# A nanobody against a four helix bundle protein

The target was a four helix bundle protein, of which this sequence may be a single domain: MRDFRKYDVWALSHQLALEVYKITSEFPSSEKFQLTSQMQRAAYSIPSNIAEGCGRDSDKDFNRFLHIALGSAHELEYFFILAKDLSFINVQKQKEL

The starting binder was a nanobody, numbered here sequentially along its chain: QVQLQESGGGLVQAGGSLRLSCAASGRTISIPYVGWFRQAPGKEREFVAAITMVLGLTKYVDSVKGRFTISRDNSKNTVYLEMNSLKPEDTAVYYCGAPSEFSLNLDILENFKYWGQGTQVTVSS

Computed backbone of the complex, before any changes:
């Protein structure tokens, strides 16, 4: 089994998830169960699926969870575009993420 | 195949700034991340910085943190390295590279399969 804490991508995506929680705390409360929750879920799914893949015995299962994590990364990328276009975040905050 | 081409190198005084560019062409949609490495005369190529292409996650070697900034422009398939507060020890040939497949560590030299030709950065004291 792999130690997910050793991987750059896990560590960086964990920090990104923390930033997404910080940024979404500024969203309108009407979005708490809508965009806010979906962005947060996509964000923490990246490191959580990397960690689950690291706990698997086979390389095939490991790679499957990495693909799930990649899918969540693409979903989060879309959510950043949407949040910017709705004016919930500005361009400078998006680039910092 | 992926082709990479660096530009922006040159001679600069210590404390100065340069901006390097790495233009990608070919099968660029498959590039998961791009890294900058540098090689001083008589030394091995060493990691400088890397950026992931989907979410822009970055990693830096400790010696350049706070001075160098890596960024990307996906619309131009180009990665940039903004180098500020340059020191004579930053003198090297700078190479951009890309792996053929994704890896969870961004700084492993052996994972980079595609390389540019390099651009010389010289920092005079």
């Amino acid at each position: 089994m792999r130690d997910f804490r050793k991987y750059d991508v896990w560590a960086l995506s964990h920090q990104l998830a923390l930033e997404v929680y910080k940024i979404t705390s500024e969203f309108p409360s009407s979005e708490k169960f809508q965009l806010t929750s979906q962005m947060q879920r996509a964000a923490y799914s990246i490191p959580s699926n990397i960690a689950e893949g690291c706990g698997r015995d086979s390389d095939k299962d490991f790679n499957r969870f990495l693909h799930i994590a990649l899918g969540s990364a693409h979903e989060l990328e879309y959510f950043f575009i949407l949040a910017k276009d709705l004016s919930f975040i500005n361009v400078q905050k998006q680039k910092e993420l | 195949q992926v082709q990479l081409q660096e530009s922006g190198g040159g001679l600069v005084q210590a404390g100065g700034s340069l901006r390097l560019s790495c233009a990608a062409s070919g099968r660029t949609i498959s590039i998961p991340y791009v890294g900058w490495f540098r090689q001083a005369p008589g030394k091995e190529r060493e990691f400088v910085a890397a950026i992931t292409m989907v979410l822009g996650l970055t990693k830096y070697v400790d010696s350049v943190k706070g001075r160098f900034t890596i960024s990307r422009d996906n619309s131009k398939n180009t990665v940039y390295l903004e180098m500020n507060s340059l020191k004579p020890e930053d003198t090297a040939v700078y190479y951009c590279g890309a792996p053929s497949e994704f890896s969870l560590n961004l700084d492993i030299l052996e994972n980079f399969k595609y390389w540019g030709q390099g651009t010389q950065v010289t920092v005079s004291s």

Every structure and binding outcome below comes from computational prediction, not from measurement.

## Leu55 to Asp and Leu106 to Asp

The first candidate put aspartate in place of two binder leucines. In CDR2, Leu55 had rested against the target's Ala73, Leu76, Glu77 and Phe80. In CDR3, Leu106 had touched target Val9 and hydrogen-bonded through its backbone to target Asp8.

The result was a large predicted loss, and the starting design remained the baseline. The candidate could not be placed on the target with confidence. Each mutation brought a negative charge near an acidic target residue while removing a hydrophobic side chain, so either or both could have been responsible.

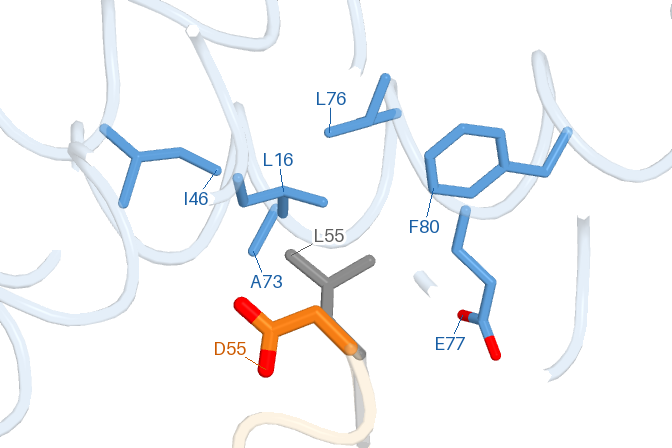
Leu55 to Asp is laid onto the earlier pose near target Leu16, Ala73, Leu76, Glu77 and Phe80, with the old side chain gray, the new one orange and target residues blue. These views use one predicted model apiece and draw its polar contacts as dashes; the description keeps to bonds found in a majority of the models.

## Tyr33 to Phe and Met53 to Arg

Neither Tyr33 in CDR1 nor Met53 in CDR2 had made steady contact with the target. This candidate removed the hydroxyl from the first and gave the second a positive charge.

It ranked better, and both mutations entered the baseline. Phe33 stayed off the interface, and Arg53 only grazed target Glu77. Elsewhere, the binder's framework Arg72 formed a salt bridge with Glu77, and Leu55 added a backbone hydrogen bond to Glu77 and a contact with target Leu16, while Leu106 let go of target Val9. A small shift in how the nanobody sat may explain the gain, which could not be assigned to either mutation alone.

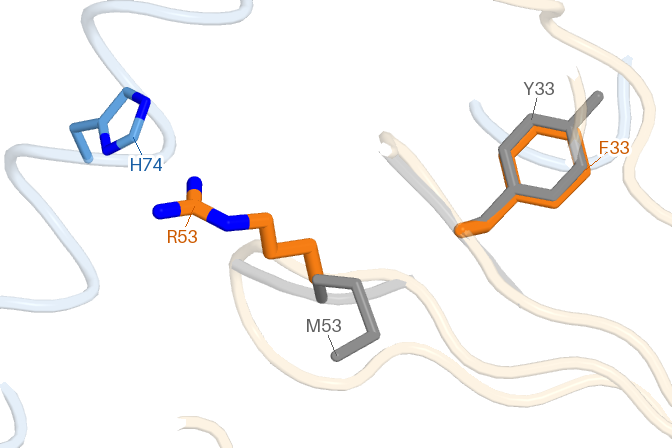
Met53 to Arg and Tyr33 to Phe are shown with target His74.

## Phe102 to Leu

In this baseline, Phe102 of CDR3 had no consistent partner on the target. Exchanging its ring for the smaller side chain of leucine left the ranking about the same, and the mutation was not kept. Leu102 did reach target His67, but that contact brought no evident advantage.

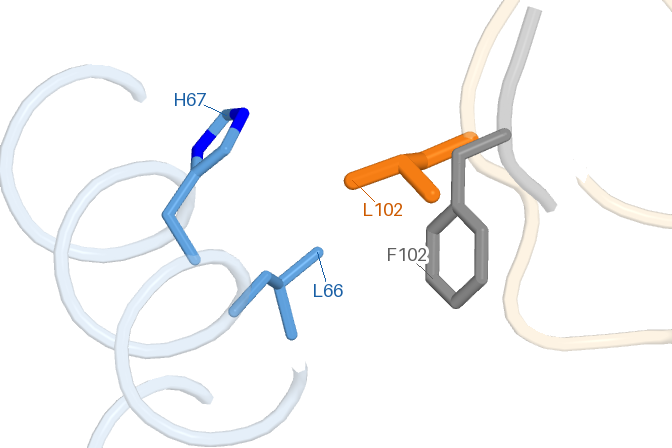
Phe102 to Leu is shown beside target Leu66 and His67.

## Gly56 to Arg and Leu106 to Trp

This candidate enlarged two binder residues. Gly56 in CDR2 had just brushed target Leu97, and Leu106 had offered its backbone hydrogen bond to target Asp8.

The pair gave a predicted loss and was dropped. No reliable binding arrangement emerged. Arginine may have restricted a loop that needed glycine's flexibility, or tryptophan may have crowded the target near Asp8, but the two effects were not separated.

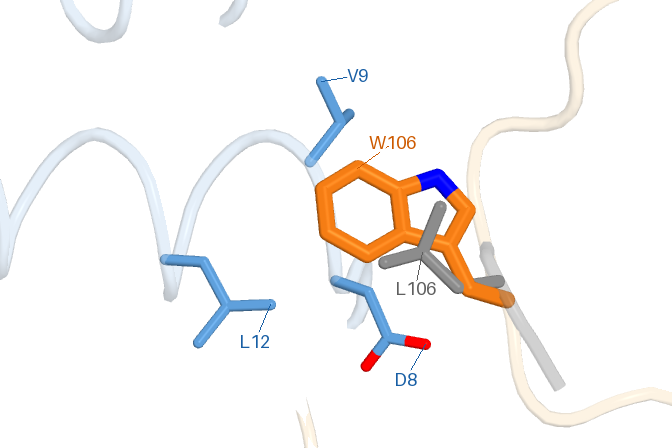
Leu106 to Trp is shown with target Asp8, Val9 and Leu12.

## Leu57 to Gln

Leu57 of CDR2 had lain against Leu12 and Leu16 on a target helix. Glutamine offered an unbranched side chain with a polar tip.

The candidate ranked far worse, so the baseline kept its leucine. The model no longer settled on a convincing complex. In this version of the binder, the hydrophobic contact with those target leucines may have been needed to steady CDR2.

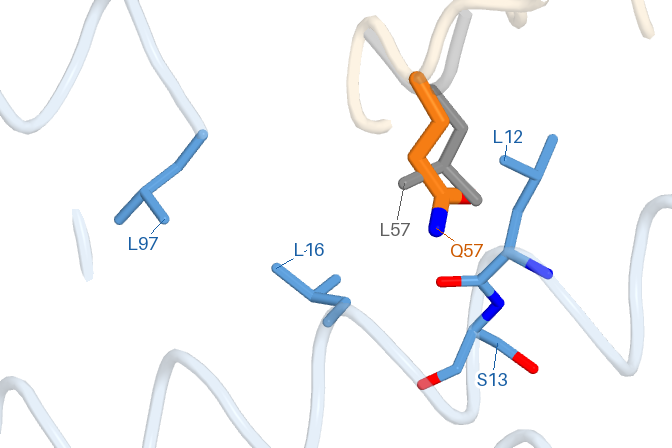
Leu57 to Gln is shown near target Leu12, Ser13, Leu16 and Leu97.

## Leu104 to Met

Leu104 of CDR3 had nestled among the target's Tyr7, Val9, Ile50, Phe62 and Leu66, while its backbone hydrogen-bonded to that of target Asp8 and Val9.

With methionine there, predicted binding was essentially unchanged, and the baseline stood. Met104 preserved the backbone bonds and the contacts with Tyr7, Val9 and Leu66, though not those with Ile50 and Phe62. A flexible hydrophobic chain of similar volume apparently filled the pocket well enough.

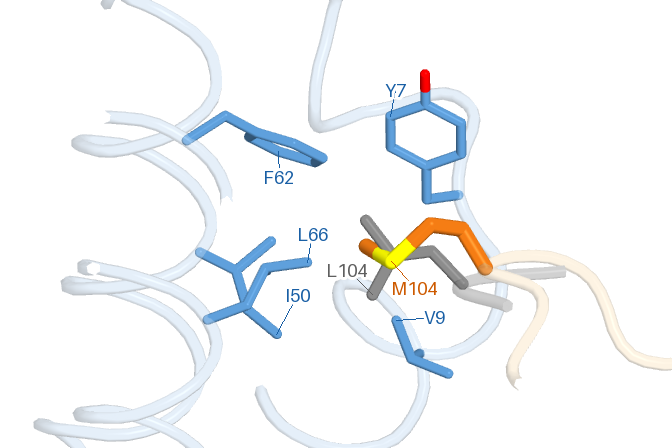
Leu104 to Met is shown among target Tyr7, Val9, Ile50, Phe62 and Leu66.

## Leu104 to Arg and Leu106 to Tyr

Here arginine replaced the binder's Leu104 in that hydrophobic pocket, and tyrosine replaced Leu106, whose backbone had bonded to target Asp8.

This candidate ranked worse and was set aside. Its position on the target was uncertain. Burying a charge among nonpolar residues is usually costly, which made Arg104 a plausible cause, although the bulk of Tyr106 could also have contributed.

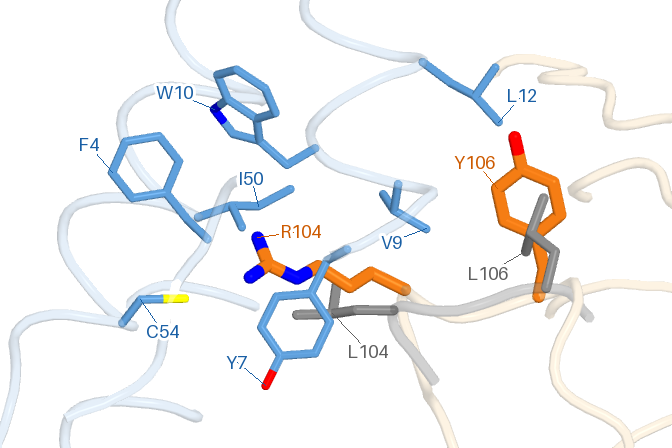
Leu104 to Arg and Leu106 to Tyr are laid onto the earlier pose near target Phe4, Tyr7, Val9, Trp10, Leu12 and Ile50.

## Leu55 to Gly

The binder's Leu55 had touched target Leu16, Ala73, Leu76, Glu77 and Phe80, and its backbone had bonded to Glu77. Glycine removed the side chain altogether.

A predicted gain followed, and Gly55 joined the baseline. Its backbone now hydrogen-bonded to that of target Leu97. Binder Arg53 took over the salt bridge with Glu77 from Arg72, which instead bonded to the backbone of target Lys95 and Leu97. Binder Val54 lost touch with target His74. Removing the leucine probably let the end of the target sequence lie close against the nanobody, trading hydrophobic contact for a polar network. That end might behave differently if the chain continues in a larger protein.

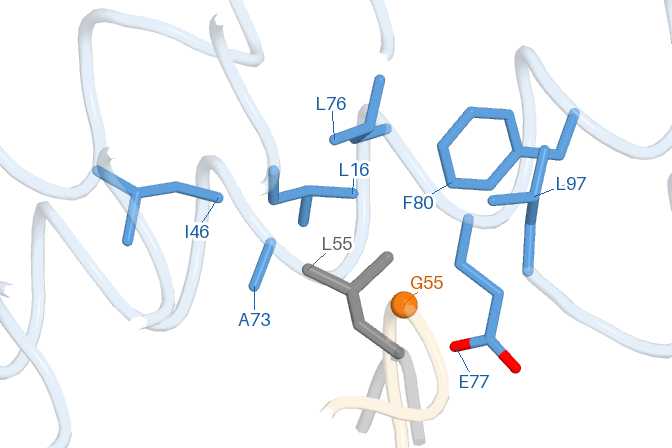
Leu55 to Gly is shown with target Leu16, Ala73, Leu76, Glu77, Phe80 and Leu97.

## Leu57 to Ile and Asn105 to Asp

The binder's Leu57 still leaned on target Leu12 and Leu16. Asn105 in CDR3 had touched target Asp8 and hydrogen-bonded to its backbone. Both replacements preserved size, but one moved a branch point and the other added a charge.

Together they produced a large predicted loss, and neither was kept. There was no trustworthy pose to inspect. Asp105 could have been repelled by Asp8, and Ile57 could have fitted poorly, but this candidate alone could not distinguish the two.

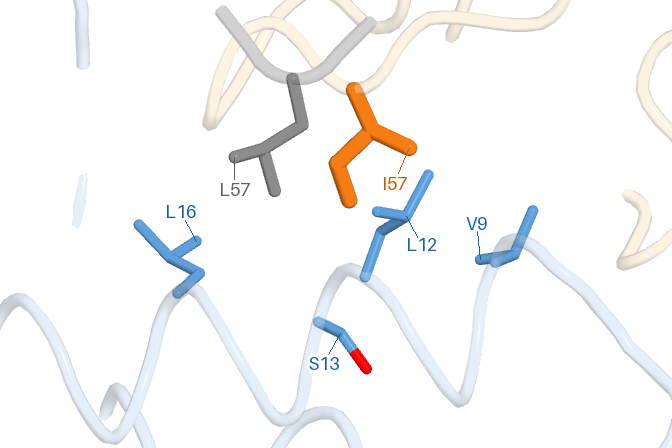
Leu57 to Ile is shown near target Val9, Leu12, Ser13 and Leu16.

## Lys59 to Asn

Lys59 in CDR2 had lain against target Asp8 and formed a salt bridge with it. Asparagine was shorter and neutral.

The ranking fell sharply, and lysine was retained. The prediction gave no dependable complex. Losing the salt bridge was the likely cause, especially as the binder's own Asp107 had sat near Asp8 in the starting design, where a positive charge could have eased the repulsion.

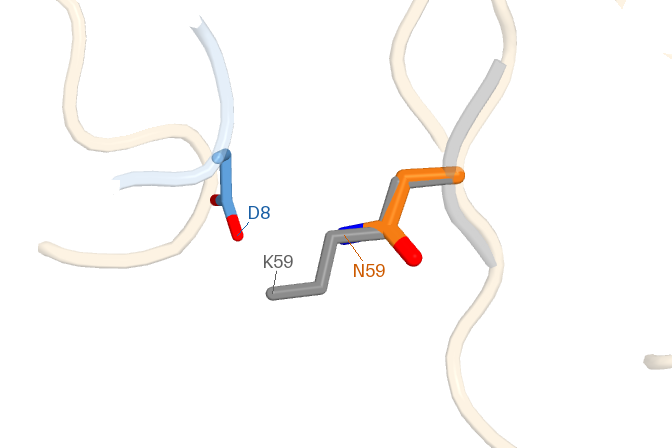
Lys59 to Asn is laid onto the earlier pose beside target Asp8.

## Leu57 to Ile

Isoleucine was next tried alone at binder position 57, where leucine had contacted target Leu12 and Leu16.

It ranked far worse than the baseline, which stayed in place. Again the binder's placement was unresolved. This mutation was therefore enough to account for the earlier paired loss, leaving the effect of Asp105 unknown. Since isoleucine is as hydrophobic as leucine, its branching next to the backbone was the more likely problem.

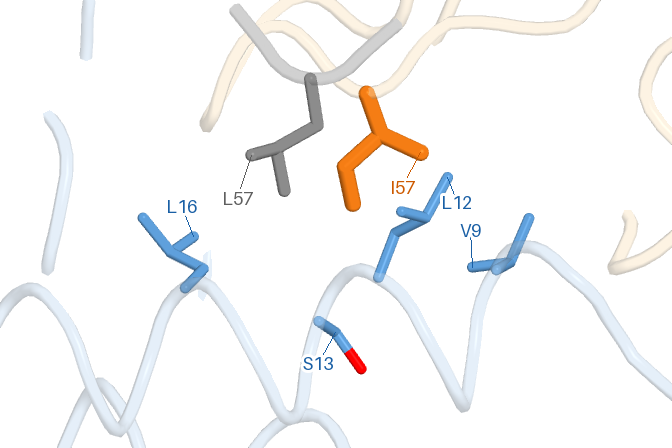
The single mutation Leu57 to Ile is shown with target Val9, Leu12, Ser13 and Leu16.

## Leu104 to Phe

This candidate put an aromatic ring at binder position 104, where leucine had occupied the pocket of target Tyr7, Val9, Ile50, Phe62 and Leu66.

The predicted loss was large, and the mutation was discarded. No well-defined binding mode remained. The pocket had accepted flexible methionine, so the rigid ring was probably too wide for it.

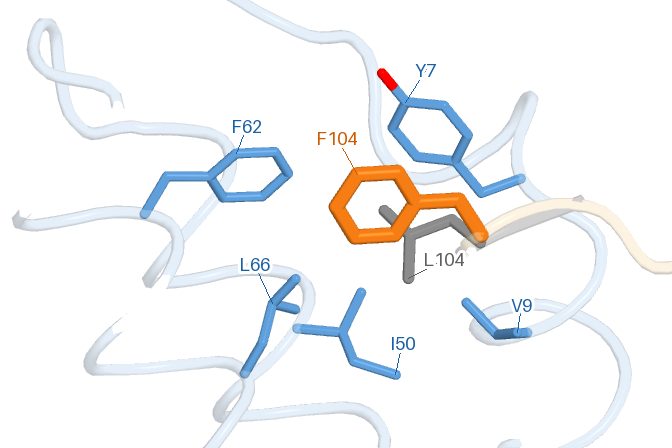
Leu104 to Phe is shown among target Tyr7, Val9, Ile50, Phe62 and Leu66.

## Ser100 to Glu and Phe102 to Leu

Both mutations lay in CDR3. Ser100 had made no lasting target contact, while Phe102 by now touched target Val9 and Leu66.

The candidate ranked better and became the baseline. Glu100 also stayed clear of the target, but Leu102 lay along a helix, against target Leu66, His67 and Leu70. That fit may have helped, yet Leu102 alone had been neutral in an earlier baseline. An indirect effect of Glu100, or of the intervening Gly55, remained possible.

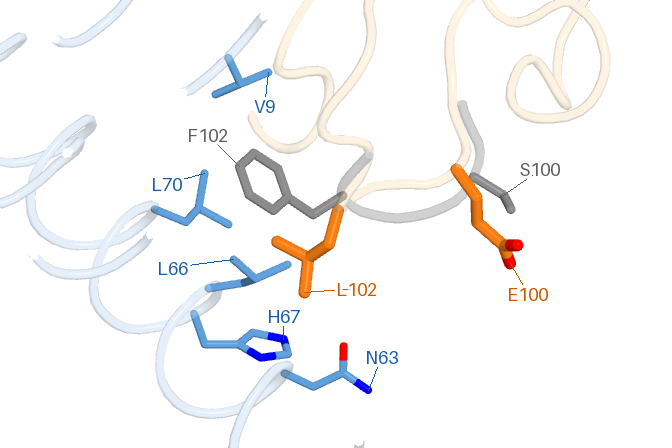
Phe102 to Leu and Ser100 to Glu are shown with target Val9, Asn63, Leu66, His67 and Leu70.

## Leu106 to Val

The binder's Leu106 now touched target Asp8 and Leu12, besides making its backbone bond to Asp8. Shortening it to valine gave neither a clear predicted gain nor a loss, so leucine stayed. Val106 gave up Leu12 but kept both interactions with Asp8, suggesting that the reach to Leu12 mattered little.

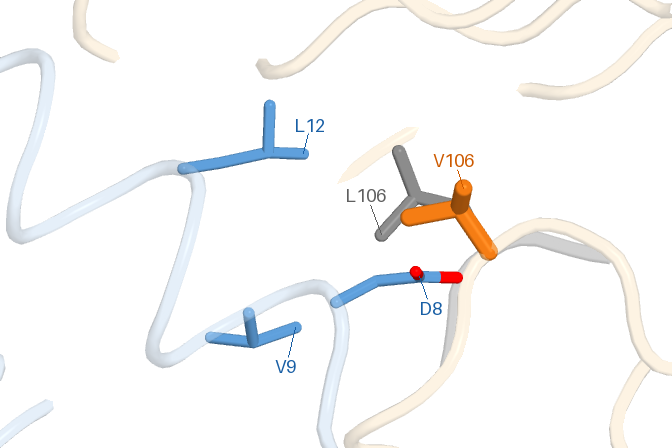
Leu106 to Val is shown beside target Asp8, Val9 and Leu12.

## Leu104 to Ile

The binder's Leu104, still enclosed by target Tyr7, Val9, Ile50, Phe62 and Leu66, was exchanged for its isomer.

This ranked far worse and was not carried forward. Ile104 kept the backbone bonds to target Asp8 and Val9 but no longer met Ile50 or Leu66, and binder Leu102 lost target His67. Methionine had also missed Ile50 without penalty, so the lost Leu66 contact and a disturbance of the loop by isoleucine's early branch were likelier explanations.

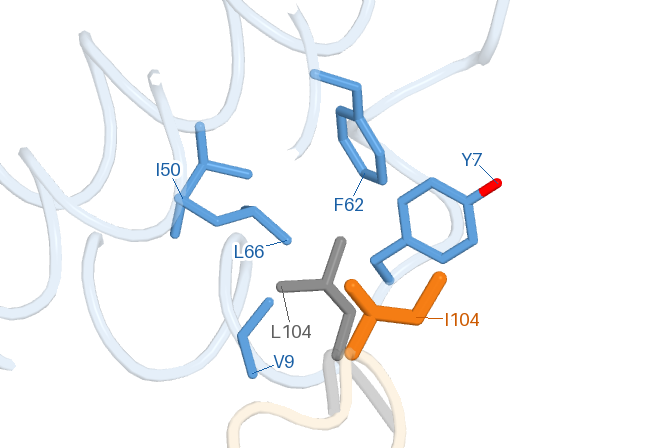
Leu104 to Ile is shown among target Tyr7, Val9, Ile50, Phe62 and Leu66.

## Leu57 to Gln with Gly55, Glu100 and Leu102 present

Glutamine was tried again at binder position 57, where leucine continued to touch target Leu12 and Leu16.

This time it gave a predicted gain and was adopted. Gln57 held on to Leu12 and released Leu16, which by itself did not explain the improvement. The interactions acquired since the earlier attempt may have secured the binder enough to make the leucine dispensable. The same mutation could evidently have opposite effects in different backgrounds.

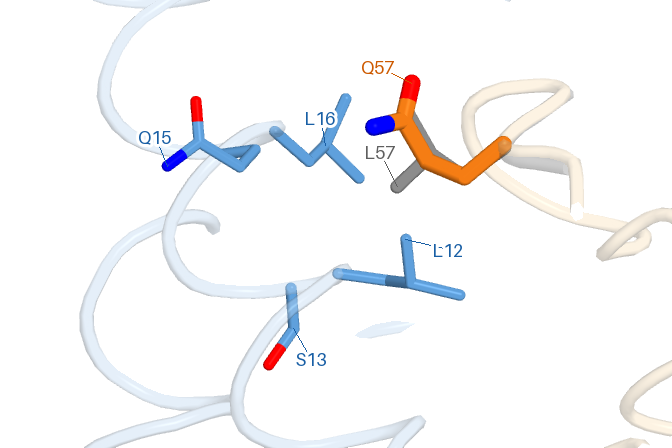
Leu57 to Gln is shown with target Leu12, Ser13, Gln15 and Leu16.

## Phe112 to Tyr

Phe112 in CDR3 had had no regular contact with the target. Adding a hydroxyl left the candidate about level with the baseline, which was retained. Tyr112 likewise stayed away from the interface, consistent with the lack of effect.

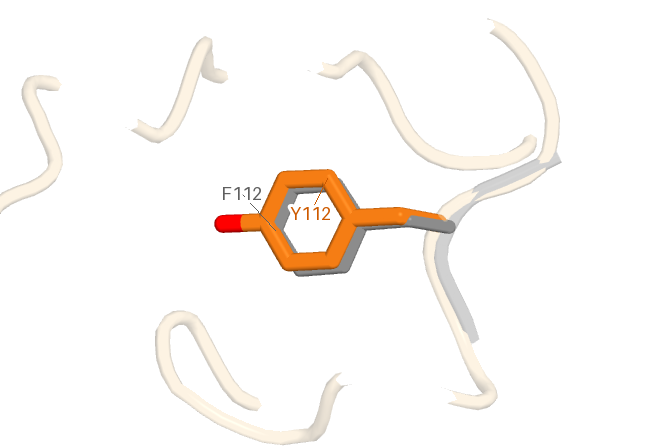
Phe112 to Tyr is shown with no target residue close enough to be drawn.

## The resulting design

The best design carried Tyr33 to Phe, Met53 to Arg, Leu55 to Gly, Leu57 to Gln, Ser100 to Glu and Phe102 to Leu. It ranked far better than the starting nanobody, and its interface was predicted with confidence.

Its sequence was: QVQLQESGGGLVQAGGSLRLSCAASGRTISIPFVGWFRQAPGKEREFVAAITRVGGQTKYVDSVKGRFTISRDNSKNTVYLEMNSLKPEDTAVYYCGAPEELSLNLDILENFKYWGQGTQVTVSS

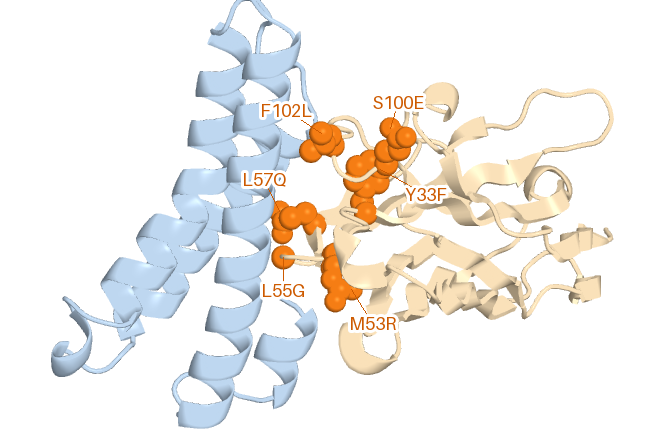
The final complex is shown with the target pale blue, the binder pale orange and the side chains that differ from the start as orange spheres.

## What this target wants from a binder

The predictions favored a CDR3 bonded backbone to backbone with target Asp8 and Val9, with leucine or methionine at binder position 104 filling the pocket by target Tyr7, Val9, Phe62 and Leu66. Phenylalanine and isoleucine were disfavored there, as was arginine in a paired change. Alongside, binder Glu101 and Leu102 covered the target helix from Asn63 to Leu70.

Around target Asp8, the models favored the positive charge of binder Lys59, supported by hydrogen bonds from Asn105 and the backbone of position 106. Leucine or valine suited position 106. Aromatic residues there, and aspartate at 55, 105 or 106, appeared only in losing pairs, so they merit caution without being individually ruled out.

In CDR2, the favored arrangement paired Arg53 with target Glu77 and set Val54 against target Ala73 and Glu77. Glycine at 55 joined framework Arg72 in binding the backbone of target Lys95 to Leu97. Position 57 needed to meet target Leu12 without branching like isoleucine, and glutamine was preferred to leucine only once the other mutations were in place.